The target is a DUF6855 domain-containing protein: MSGGTKDDPWQLTTAPGTSSYTMYRDDSVDPPLLVCQVGATKLTYLARAIDDLHAWLVEQGDWVPLGAADEQKAAADGAVEAWGRAEDNPVGGWYGTRKGYRGRFGMYLPPLLEQLGLAELTHDARNNKVRAA

The starting binder is an antibody Fv: VH: EVKLVESGGGLVQPGGSLSLSCAASGFTFSDAVMTWVRQPPGKALEWLALIQSEAEGSTTEYSASVKGRFTISRDNSQSILYLQMNALRAEDSATYYCTRVIIEQIGFKYWGQGTTLTVSS VL: DIQMTQSPASLSVSVGETVTITCRATKNIKKVVAWYQQKQGRSPQLLVYAASYLEDGVPSRFSGSGSGTQFSLRINSLQSEDFGNYYCQHMFEAPITFGGGTKLEIK

Computed backbone of the complex, before any changes:
């Protein structure tokens, strides 16, 4: 599976198809980071989020909604975004580079998992869902 | 309600300096990506500068036309965006807008009303 | 740097007509194109994002299309409130650039 480096990043689209973005894994730092470039804007996550989200989706065993409409809003209960912010997730509350940061985890992680073959993602105009593959 | 209000425009001589401000409210400013865009009278829009969110280190990008002369910065505690403009030229005369990027749309959704700079001898 | 070549520079048309404004990018920018409307004396307003998606509140007579290097904004059944200036813009990478604009005048 090619891609995922700074020079050859993964090429992705959001679930409803409204946005294109790239991601790459930066292993040159500790802890490793997942760098998301959405046009000229940047979001950074802990790279472990790929495996942690996949494991959590396996535990759910069914379709899970993605989450909030934007980074400024509270995440819907039970959604991927809510889990990505939750104090009891594997990293203690958020996968971003700053504690409390709400970088739209539920929007940008699931399409990567789909491209990696780890998840099944819907592509409706609204109210998309994801499950482990 | 998202609100952006630019201020600090005026009349300046060539070679002079001026600082613009943009007061932001109605959203969590420190999480937002912000830009400055200008428009000379009767001409097209021109993007000038972008500053990333606090979480991304508030790193900056500039257009070639202003790099080295203009500095974008932010005060996240007061929710104010700044544009420091030095070595001003006649072609810098324009209305200056601050804008907020919506990452999900990759677009400039929220605009202030603008503040006008005139550079004239 | 990526340049956006917008055409035509101006149009003079009657209410009820259909117009198409185009932008060409100098590099494949996928669908990372927005369109803006600016009425005289006002700030720009976002109309279309991601080449083809309408911003909330934008009338359905507006539509965007394109991918790669060629993009279009179409206005069906033009209304008197649609006159003004229109700009395409990419945000695929820095530096961000706008098209040169299209002035839409109603006869």
């Amino acid at each position: 599976m090619s891609g995922g480096t700074k020079d050859d990043p993964w090429q992705l689209t959001t679930a409803p198809g409204t946005s294109s973005y790239t991601m790459y894994r930066d292993d040159s730092v500790d802890p490793p980071l997942l760098v998301c470039q959405v046009g000229a804007t940047k979001l950074t996550y802990l790279a472990r989020a790929i495996d942690d989200l996949h494991a959590w989706l396996v535990e759910q065993g069914d379709w899970v909604p993605l989450g909030a409409a934007d980074e400024q809003k509270a995440a819907a209960d039970g959604a991927v975004e809510a889990w990505g912010r939750a104090e009891d997730n594997p990293v203690g509350g958020w996968y971003g580079t700053r504690k409390g940061y709400r970088g739209r985890f539920g929007m940008y992680l699931p399409p990567l998992l789909e491209q990696l073959g780890l998840a099944e993602l819907t592509h409706d105009a609204r109210n998309n869902k994801v499950r482990a593959a | 309600e998202v609100k952006l209000v630019e201020s600090g425009g005026g009349l300046v001589q060539p070679g002079g300096s001026l600082s613009l401000s943009c007061a932001a409210s109605g959203f969590t400013f420190s999480d937002a990506v912000m830009t400055w865009v200008r428009q000379p009278p009767g001409k097209a829009l021109e993007w000038l500068a972008l500053i990333q969110s606090e979480a991304e280190g508030s790193t900056t990008e500039y257009s070639a036309s202003v790099k080295g002369r203009f500095t974008i910065s932010r005060d996240n505690s007061q929710s104010i965006l700044y544009l420091q403009m030095n070595a001003l030229r006649a072609e810098d005369s324009a209305t200056y807008y601050c804008t907020r990027v919506i990452i999900e749309q990759i677009g400039f959704k929220y605009w202030g009303q603008g503040t006008t700079l005139t550079v004239s001898s | 740097d990526i340049q956006m070549t917008q055409s035509p520079a101006s149009l003079s048309v009657s209410v009820g007509e259909t117009v198409t404004i185009t932008c060409r990018a100098t590099k494949n920018i996928k669908k990372v194109v927005a369109w803006y409307q600016q009425k005289q004396g006002r700030s720009p307003q976002l109309l279309v994002y991601a080449a083809s998606y309408l911003e909330d509140g934008v009338p359905s007579r507006f539509s965007g299309s394109g991918s790669g290097t060629q993009f279009s904004l179409r206005i069906n059944s033009l209304q008197s409130e649609d006159f003004g200036n229109y700009y395409c813009q990419h945000m695929f990478e820095a530096p961000i650039t706008f098209g040169g604009g299209t002035k839409l005048e109603i006869k």

Binder residues are labelled HC (heavy chain) or LC (light chain), numbered sequentially along each chain; unlabelled residues are the target's. All structures and binding outcomes here are computational estimates, and none has been measured.

The site spans Val38 to Thr44, largely strand, and loops bearing Thr18, Asp70 to Gln72, and Thr97 to Arg104. Initially, CDR-H2 meets Ala40 to Thr44, CDR-H3 reaches Val38 and Arg104, and the LC touches Thr18 and Ala40. Each mutant is compared with the parent sequence, the best design so far.

## Mutant 1

What do HC D31S, G57D and I103N do together?

Result: The combination is computed to be favorable and becomes the parent sequence. In CDR-H3, HC Ile103 covers Val38, Thr41 and Leu43; polar HC Asn103 instead hydrogen-bonds with Arg104 and the Glu71 backbone. The binder shifts, and HC Glu104 takes over the vacated patch. HC Ser31 keeps the Tyr101 contact, HC Asp57 finds no steady partner, and HC Thr28 loses its bonds to Gln72. No single mutation can be credited.

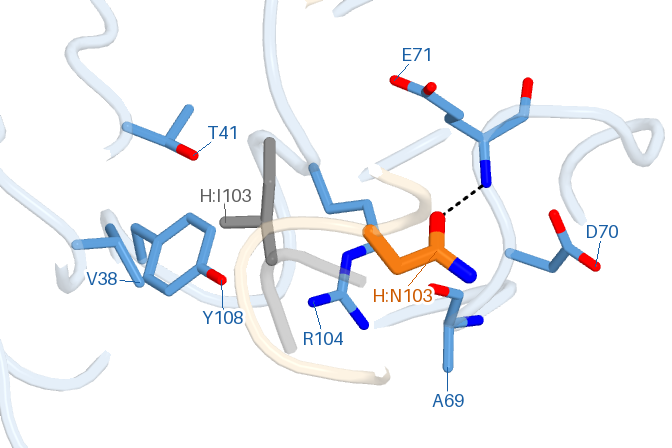
HC I103N near Val38, Glu71 and Arg104, with the old side chain gray, the new orange and target residues blue. Throughout, dashed lines are the polar contacts of just the one model drawn; the discussion ignores those that don't recur across predictions.

## Mutant 2

How do HC S30V, Q52K and V101I fare?

Result: A much weaker binder is expected, with no reliable placement on the target. HC Gln52 in CDR-H2 hydrogen-bonds to the backbone of Ala40 and Lys42, which lysine may not reproduce. HC Ser30 and HC Val101 only graze the target, though their replacements could also contribute.

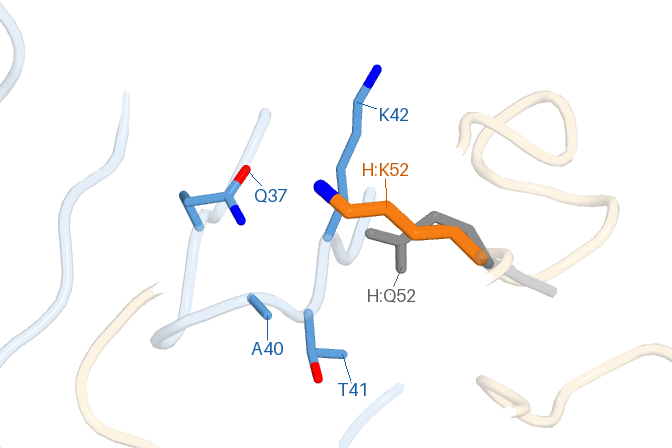
HC Q52K laid onto the parent pose near Ala40, Thr41 and Lys42.

## Mutant 3

What follows from HC E54G and N103T?

Result: The pair is computed to be unfavorable. Glycine removes the salt bridge from HC Glu54 to Arg98 and its hydrogen bond to Tyr101, offering only a backbone bond to Arg98. HC Thr103 touches Leu43 but lacks asparagine's bonds, while HC Glu104 leaves the Val38 patch. The lost polar contacts plausibly explain the decline.

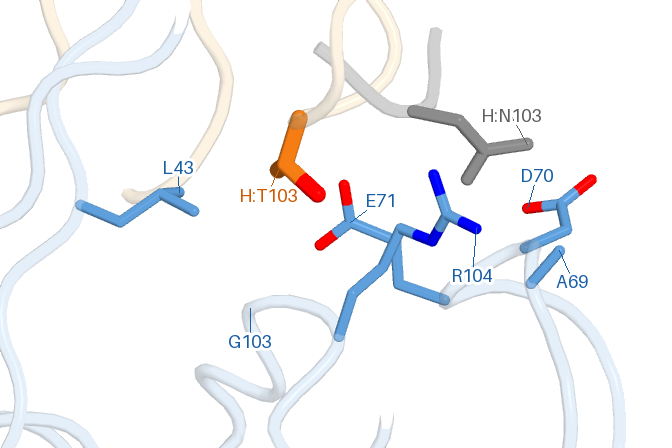
HC N103T near Leu43, Glu71 and Arg104.

## Mutant 4

Do LC K30R and F92Y help or hurt?

Result: They are computed to be strongly unfavorable, leaving the binding geometry uncertain. LC Lys30 in CDR-L1 rests against Thr18 and Ser19, while LC Phe92 in CDR-L3 brushes Gly39. Both replacements are conservative, and these contacts do not explain so large a drop.

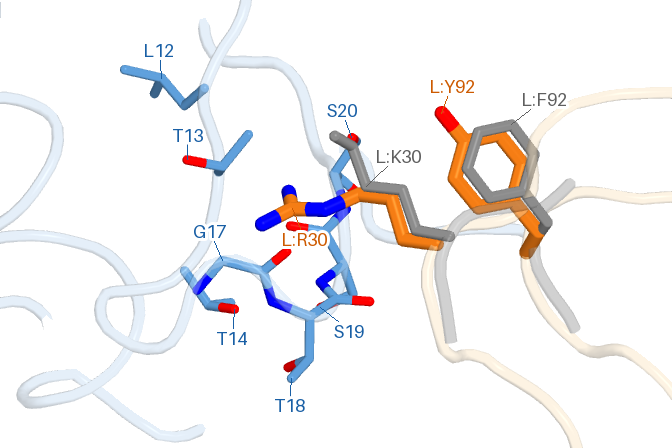
LC K30R and F92Y laid onto the parent pose, with Thr18, Ser19 and Ser20.

## Mutant 5

What is the effect of HC Y110N with LC A94T?

Result: This mutant is expected to bind far more weakly and has no dependable pose. HC Tyr110 in CDR-H3 hydrogen-bonds to Gln72, which the shorter asparagine may not reach. LC Ala94 skims Ala40, where a branched threonine might fit poorly.

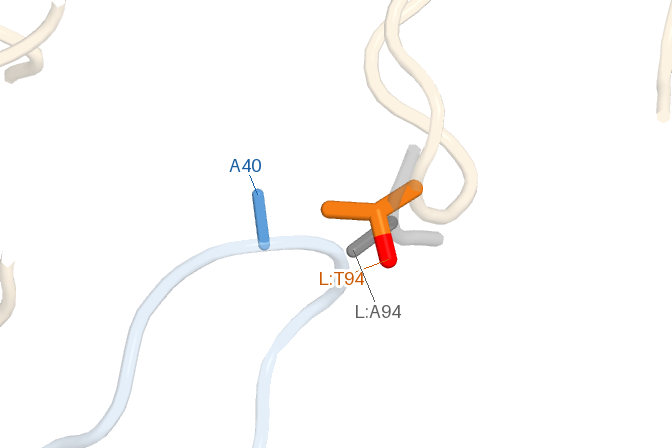
LC A94T beside Ala40.

## Mutant 6

How does binding respond to LC K30I and K31Q?

Result: Much weaker binding is expected, with no convincing docked arrangement. Both lysines lie against Thr18, and LC Lys31 also bonds to it backbone to backbone. Glutamine could in principle keep that bond, so altered side-chain shape or lost charge may be responsible.

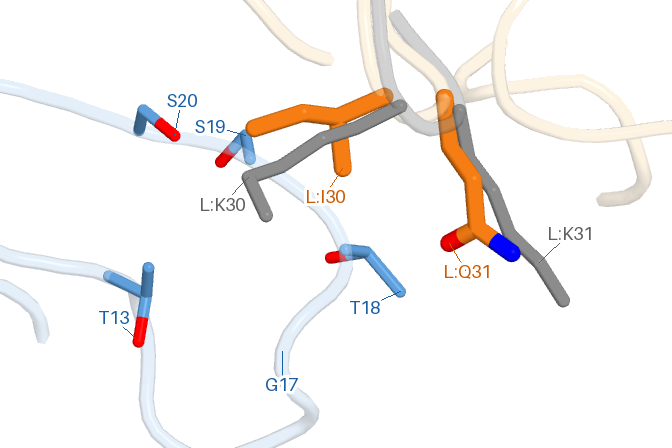
LC K30I and K31Q laid onto the parent pose near Thr18 and Ser19.

## Mutant 7

What happens with HC S30D and LC A94G?

Result: The pair is computed to be highly unfavorable, and its placement is unresolved. HC Ser30 only brushes Tyr101, as LC Ala94 does Ala40. The mutations add charge and backbone flexibility, but such light contacts leave the outcome unexplained.

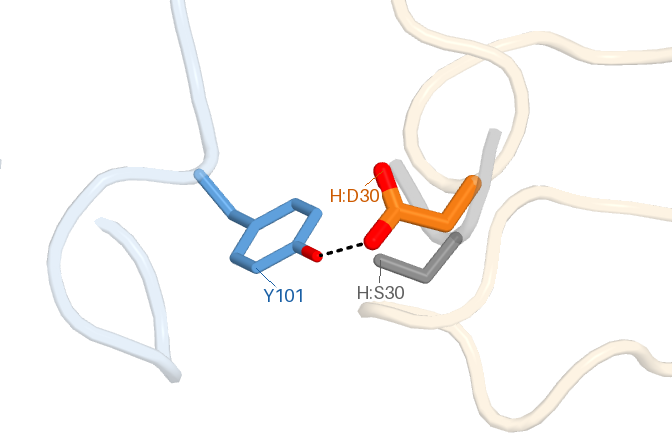
HC S30D beside Tyr101.

## Mutant 8

What do HC I102W and LC K31Y bring?

Result: A far weaker binder is expected, without a trustworthy pose. HC Ile102 grazes Gln72, and LC Lys31 sits against Thr18. Bulky aromatic rings might distort CDR-H3 or disturb the LC backbone bond to Thr18.

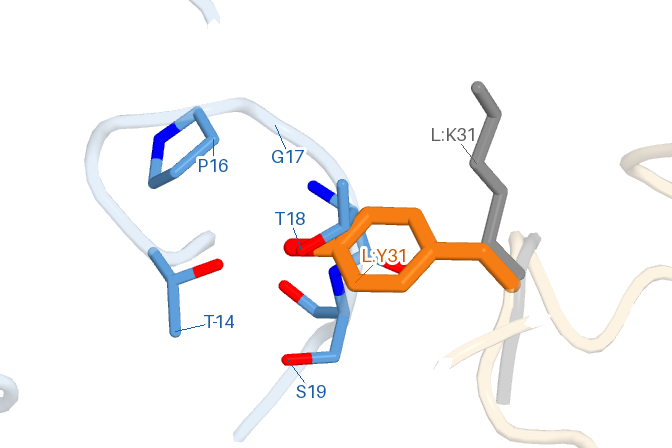
LC K31Y laid onto the parent pose near Gly17, Thr18 and Ser19.

## Mutant 9

How do HC R100H and Y110H compare with the parent sequence?

Result: They are computed to be very unfavorable, and no clear binding mode emerges. In CDR-H3, HC Arg100 forms a salt bridge with Glu71, and HC Tyr110 bonds to Gln72. Histidine, shorter than either and mostly neutral, may sustain neither interaction.

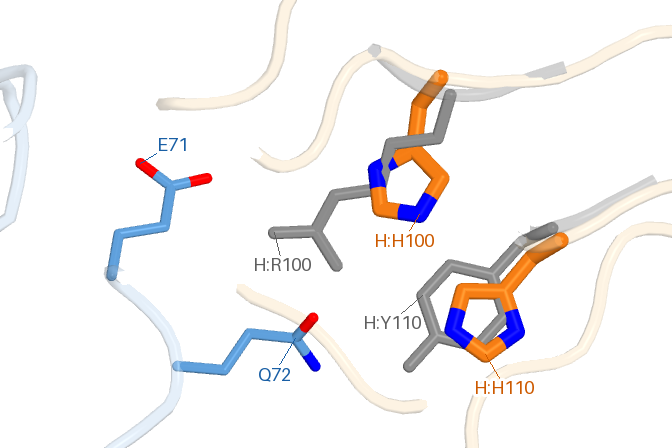
HC R100H and Y110H laid onto the parent pose near Glu71 and Gln72.

## Mutant 10

What comes of HC E56I, HC N103I and LC F92Y?

Result: Binding is expected to be much weaker. HC Ile56 still lies along Lys42 to Thr44 but loses glutamate's hydrogen bonds to Thr44, a plausible cost. The binder shifts as HC Ile103 trades asparagine's bonds for contact with Val38 and Leu43, which HC Glu104 vacates. LC Tyr92 stays peripheral, although it also appears in mutant 4 and may contribute.

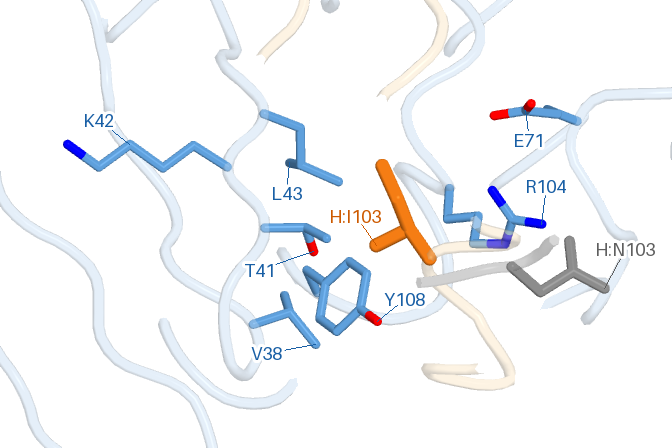
HC N103I near Val38, Leu43 and Arg104.

## Mutant 11

What about HC N103I paired with HC I102V?

Result: This mutant is expected to be a stronger binder and becomes the parent sequence. HC Ile103 gives up asparagine's bonds to nestle against Val38, Thr41, Leu43 and Arg104, whose nonpolar portions should suit it. HC Val102 loses a faint Gln72 contact. In the shifted pose, HC Thr28 regains its backbone bond to Gln72 and HC Ser31 moves from Tyr101 to Glu71, while HC Arg100 loses its salt bridge. Given mutants 1 and 10, isoleucine's value seems to depend on the accompanying mutations.

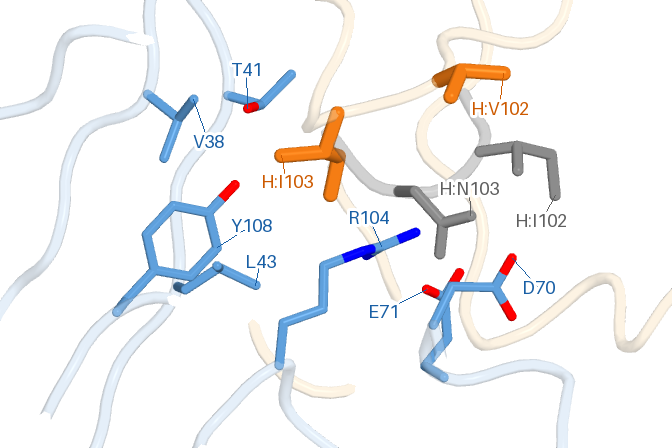
HC N103I and I102V with Val38, Thr41, Leu43 and Arg104.

## Mutant 12

Where do HC F27Y, HC V101A and LC A50M lead?

Result: The set is computed to be roughly neutral and is not kept. HC Tyr27 grazes Gln72 as phenylalanine does, and HC Ala101 loses a marginal Thr41 contact. In CDR-L2, LC Met50 reaches Ser19, whereas alanine only skims Thr18. These effects may be small or may cancel.

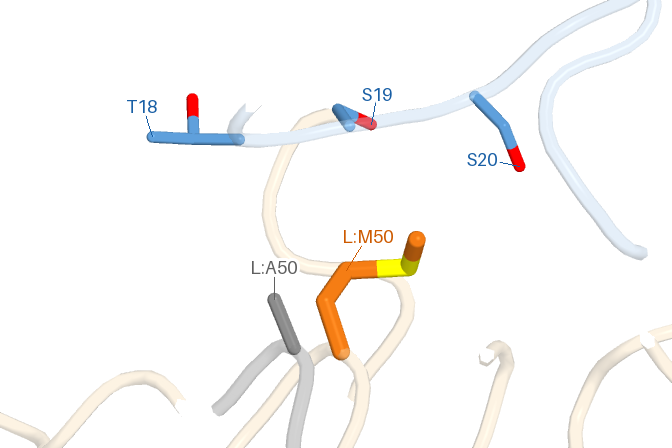
LC A50M near Thr18, Ser19 and Ser20.

## Mutant 13

How do HC S31G and A55V affect binding?

Result: A weaker binder is expected. HC Gly31 loses serine's contact with Glu71. HC Val55 leans on Arg98 and Tyr101 but lacks alanine's backbone bond to Thr97, suggesting that the added bulk does not repay these losses.

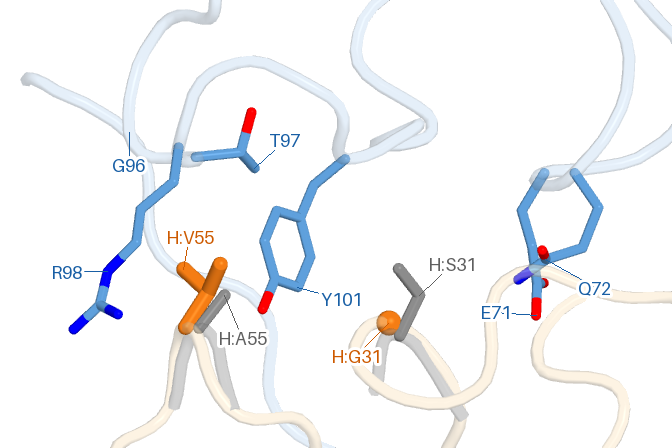
HC A55V and S31G with Glu71, Thr97, Arg98 and Tyr101.

## Mutant 14

What do HC T28Y and G107T change?

Result: The pair is computed to be favorable and is carried forward. In CDR-H1, HC Tyr28 gives up threonine's side-chain hydrogen bond to Gln72 but keeps the backbone bond and close contact. HC Thr107, like the glycine it replaces, has no steady target partner. Broader packing or a stiffer CDR-H3 might help, but the contacts do not settle the cause.

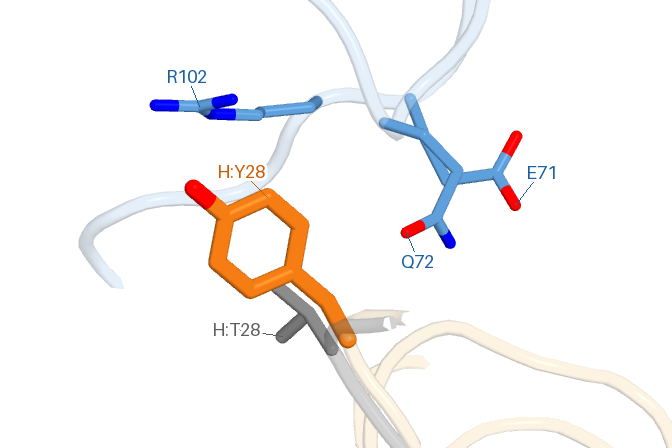
HC T28Y near Glu71, Gln72 and Arg102.

## Mutant 15

How do HC Y28T, HC Q52R and LC M91Q perform?

Result: Together they are computed to be strongly unfavorable. HC Arg52 keeps the bond to Ala40 but loses glutamine's hold on Thr41 and Lys42. Nearby, HC Ala55 loses its Thr97 bond and HC Glu56 its packing against Thr44, suggesting that CDR-H2 is disturbed. HC Thr28 and LC Gln91 keep their backbone bonds but no longer fit closely against Gln72 and Ala40, respectively.

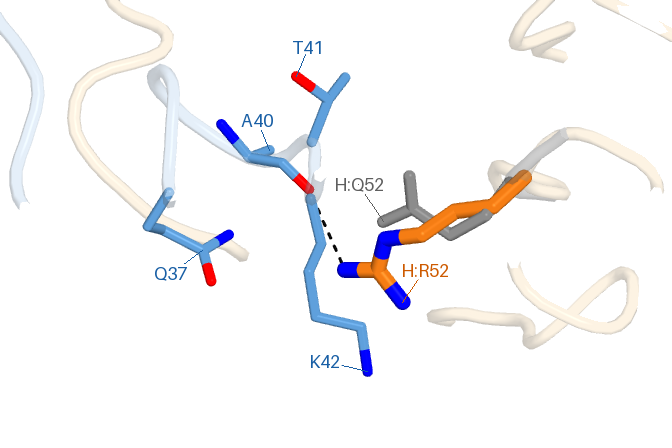
HC Q52R near Ala40, Thr41 and Lys42.

## What the target wants

The best design is mutant 14, which carries HC T28Y, D31S, G57D, I102V and G107T and is expected to be a much stronger binder than the start.

Its sequence: VH: EVKLVESGGGLVQPGGSLSLSCAASGFYFSSAVMTWVRQPPGKALEWLALIQSEAEDSTTEYSASVKGRFTISRDNSQSILYLQMNALRAEDSATYYCTRVVIEQITFKYWGQGTTLTVSS VL: DIQMTQSPASLSVSVGETVTITCRATKNIKKVVAWYQQKQGRSPQLLVYAASYLEDGVPSRFSGSGSGTQFSLRINSLQSEDFGNYYCQHMFEAPITFGGGTKLEIK

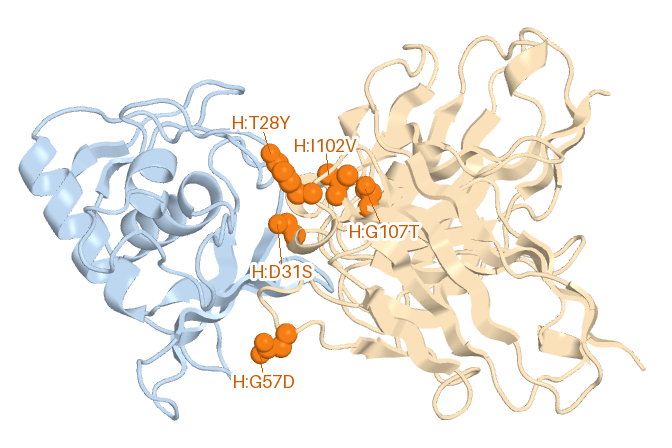
The final complex, with the target pale blue, the binder pale orange and side chains that differ from the start as orange spheres.

The predictions favor hydrogen-bonding side chains along Ala40 to Thr44: a neutral amide at HC Gln52 and a carboxylate at HC Glu56. Beside them, small HC Ala55 bonds to Thr97 through its backbone, and acidic HC Asp57 pairs with Arg98 in the final model.

They also favor hydrophobic HC Ile103, alongside HC Val102, over Val38, Thr41 and Leu43. In the final model, salt bridges join HC Glu104 to Arg104 and, once again, HC Arg100 to Glu71. HC Tyr28 and LC Met91 each combine a backbone bond with close packing, at Gln72 and Ala40 respectively.

The predictions disfavor combinations that make HC Gln52 positively charged, strip the carboxylate from HC Glu54 or HC Glu56, shorten HC Arg100 or HC Tyr110, or replace LC Lys30 or LC Lys31. Even lightly touching HC Ser30, LC Phe92 and LC Ala94 warrant caution. Because every mutant combines mutations, each single-position preference remains an inference.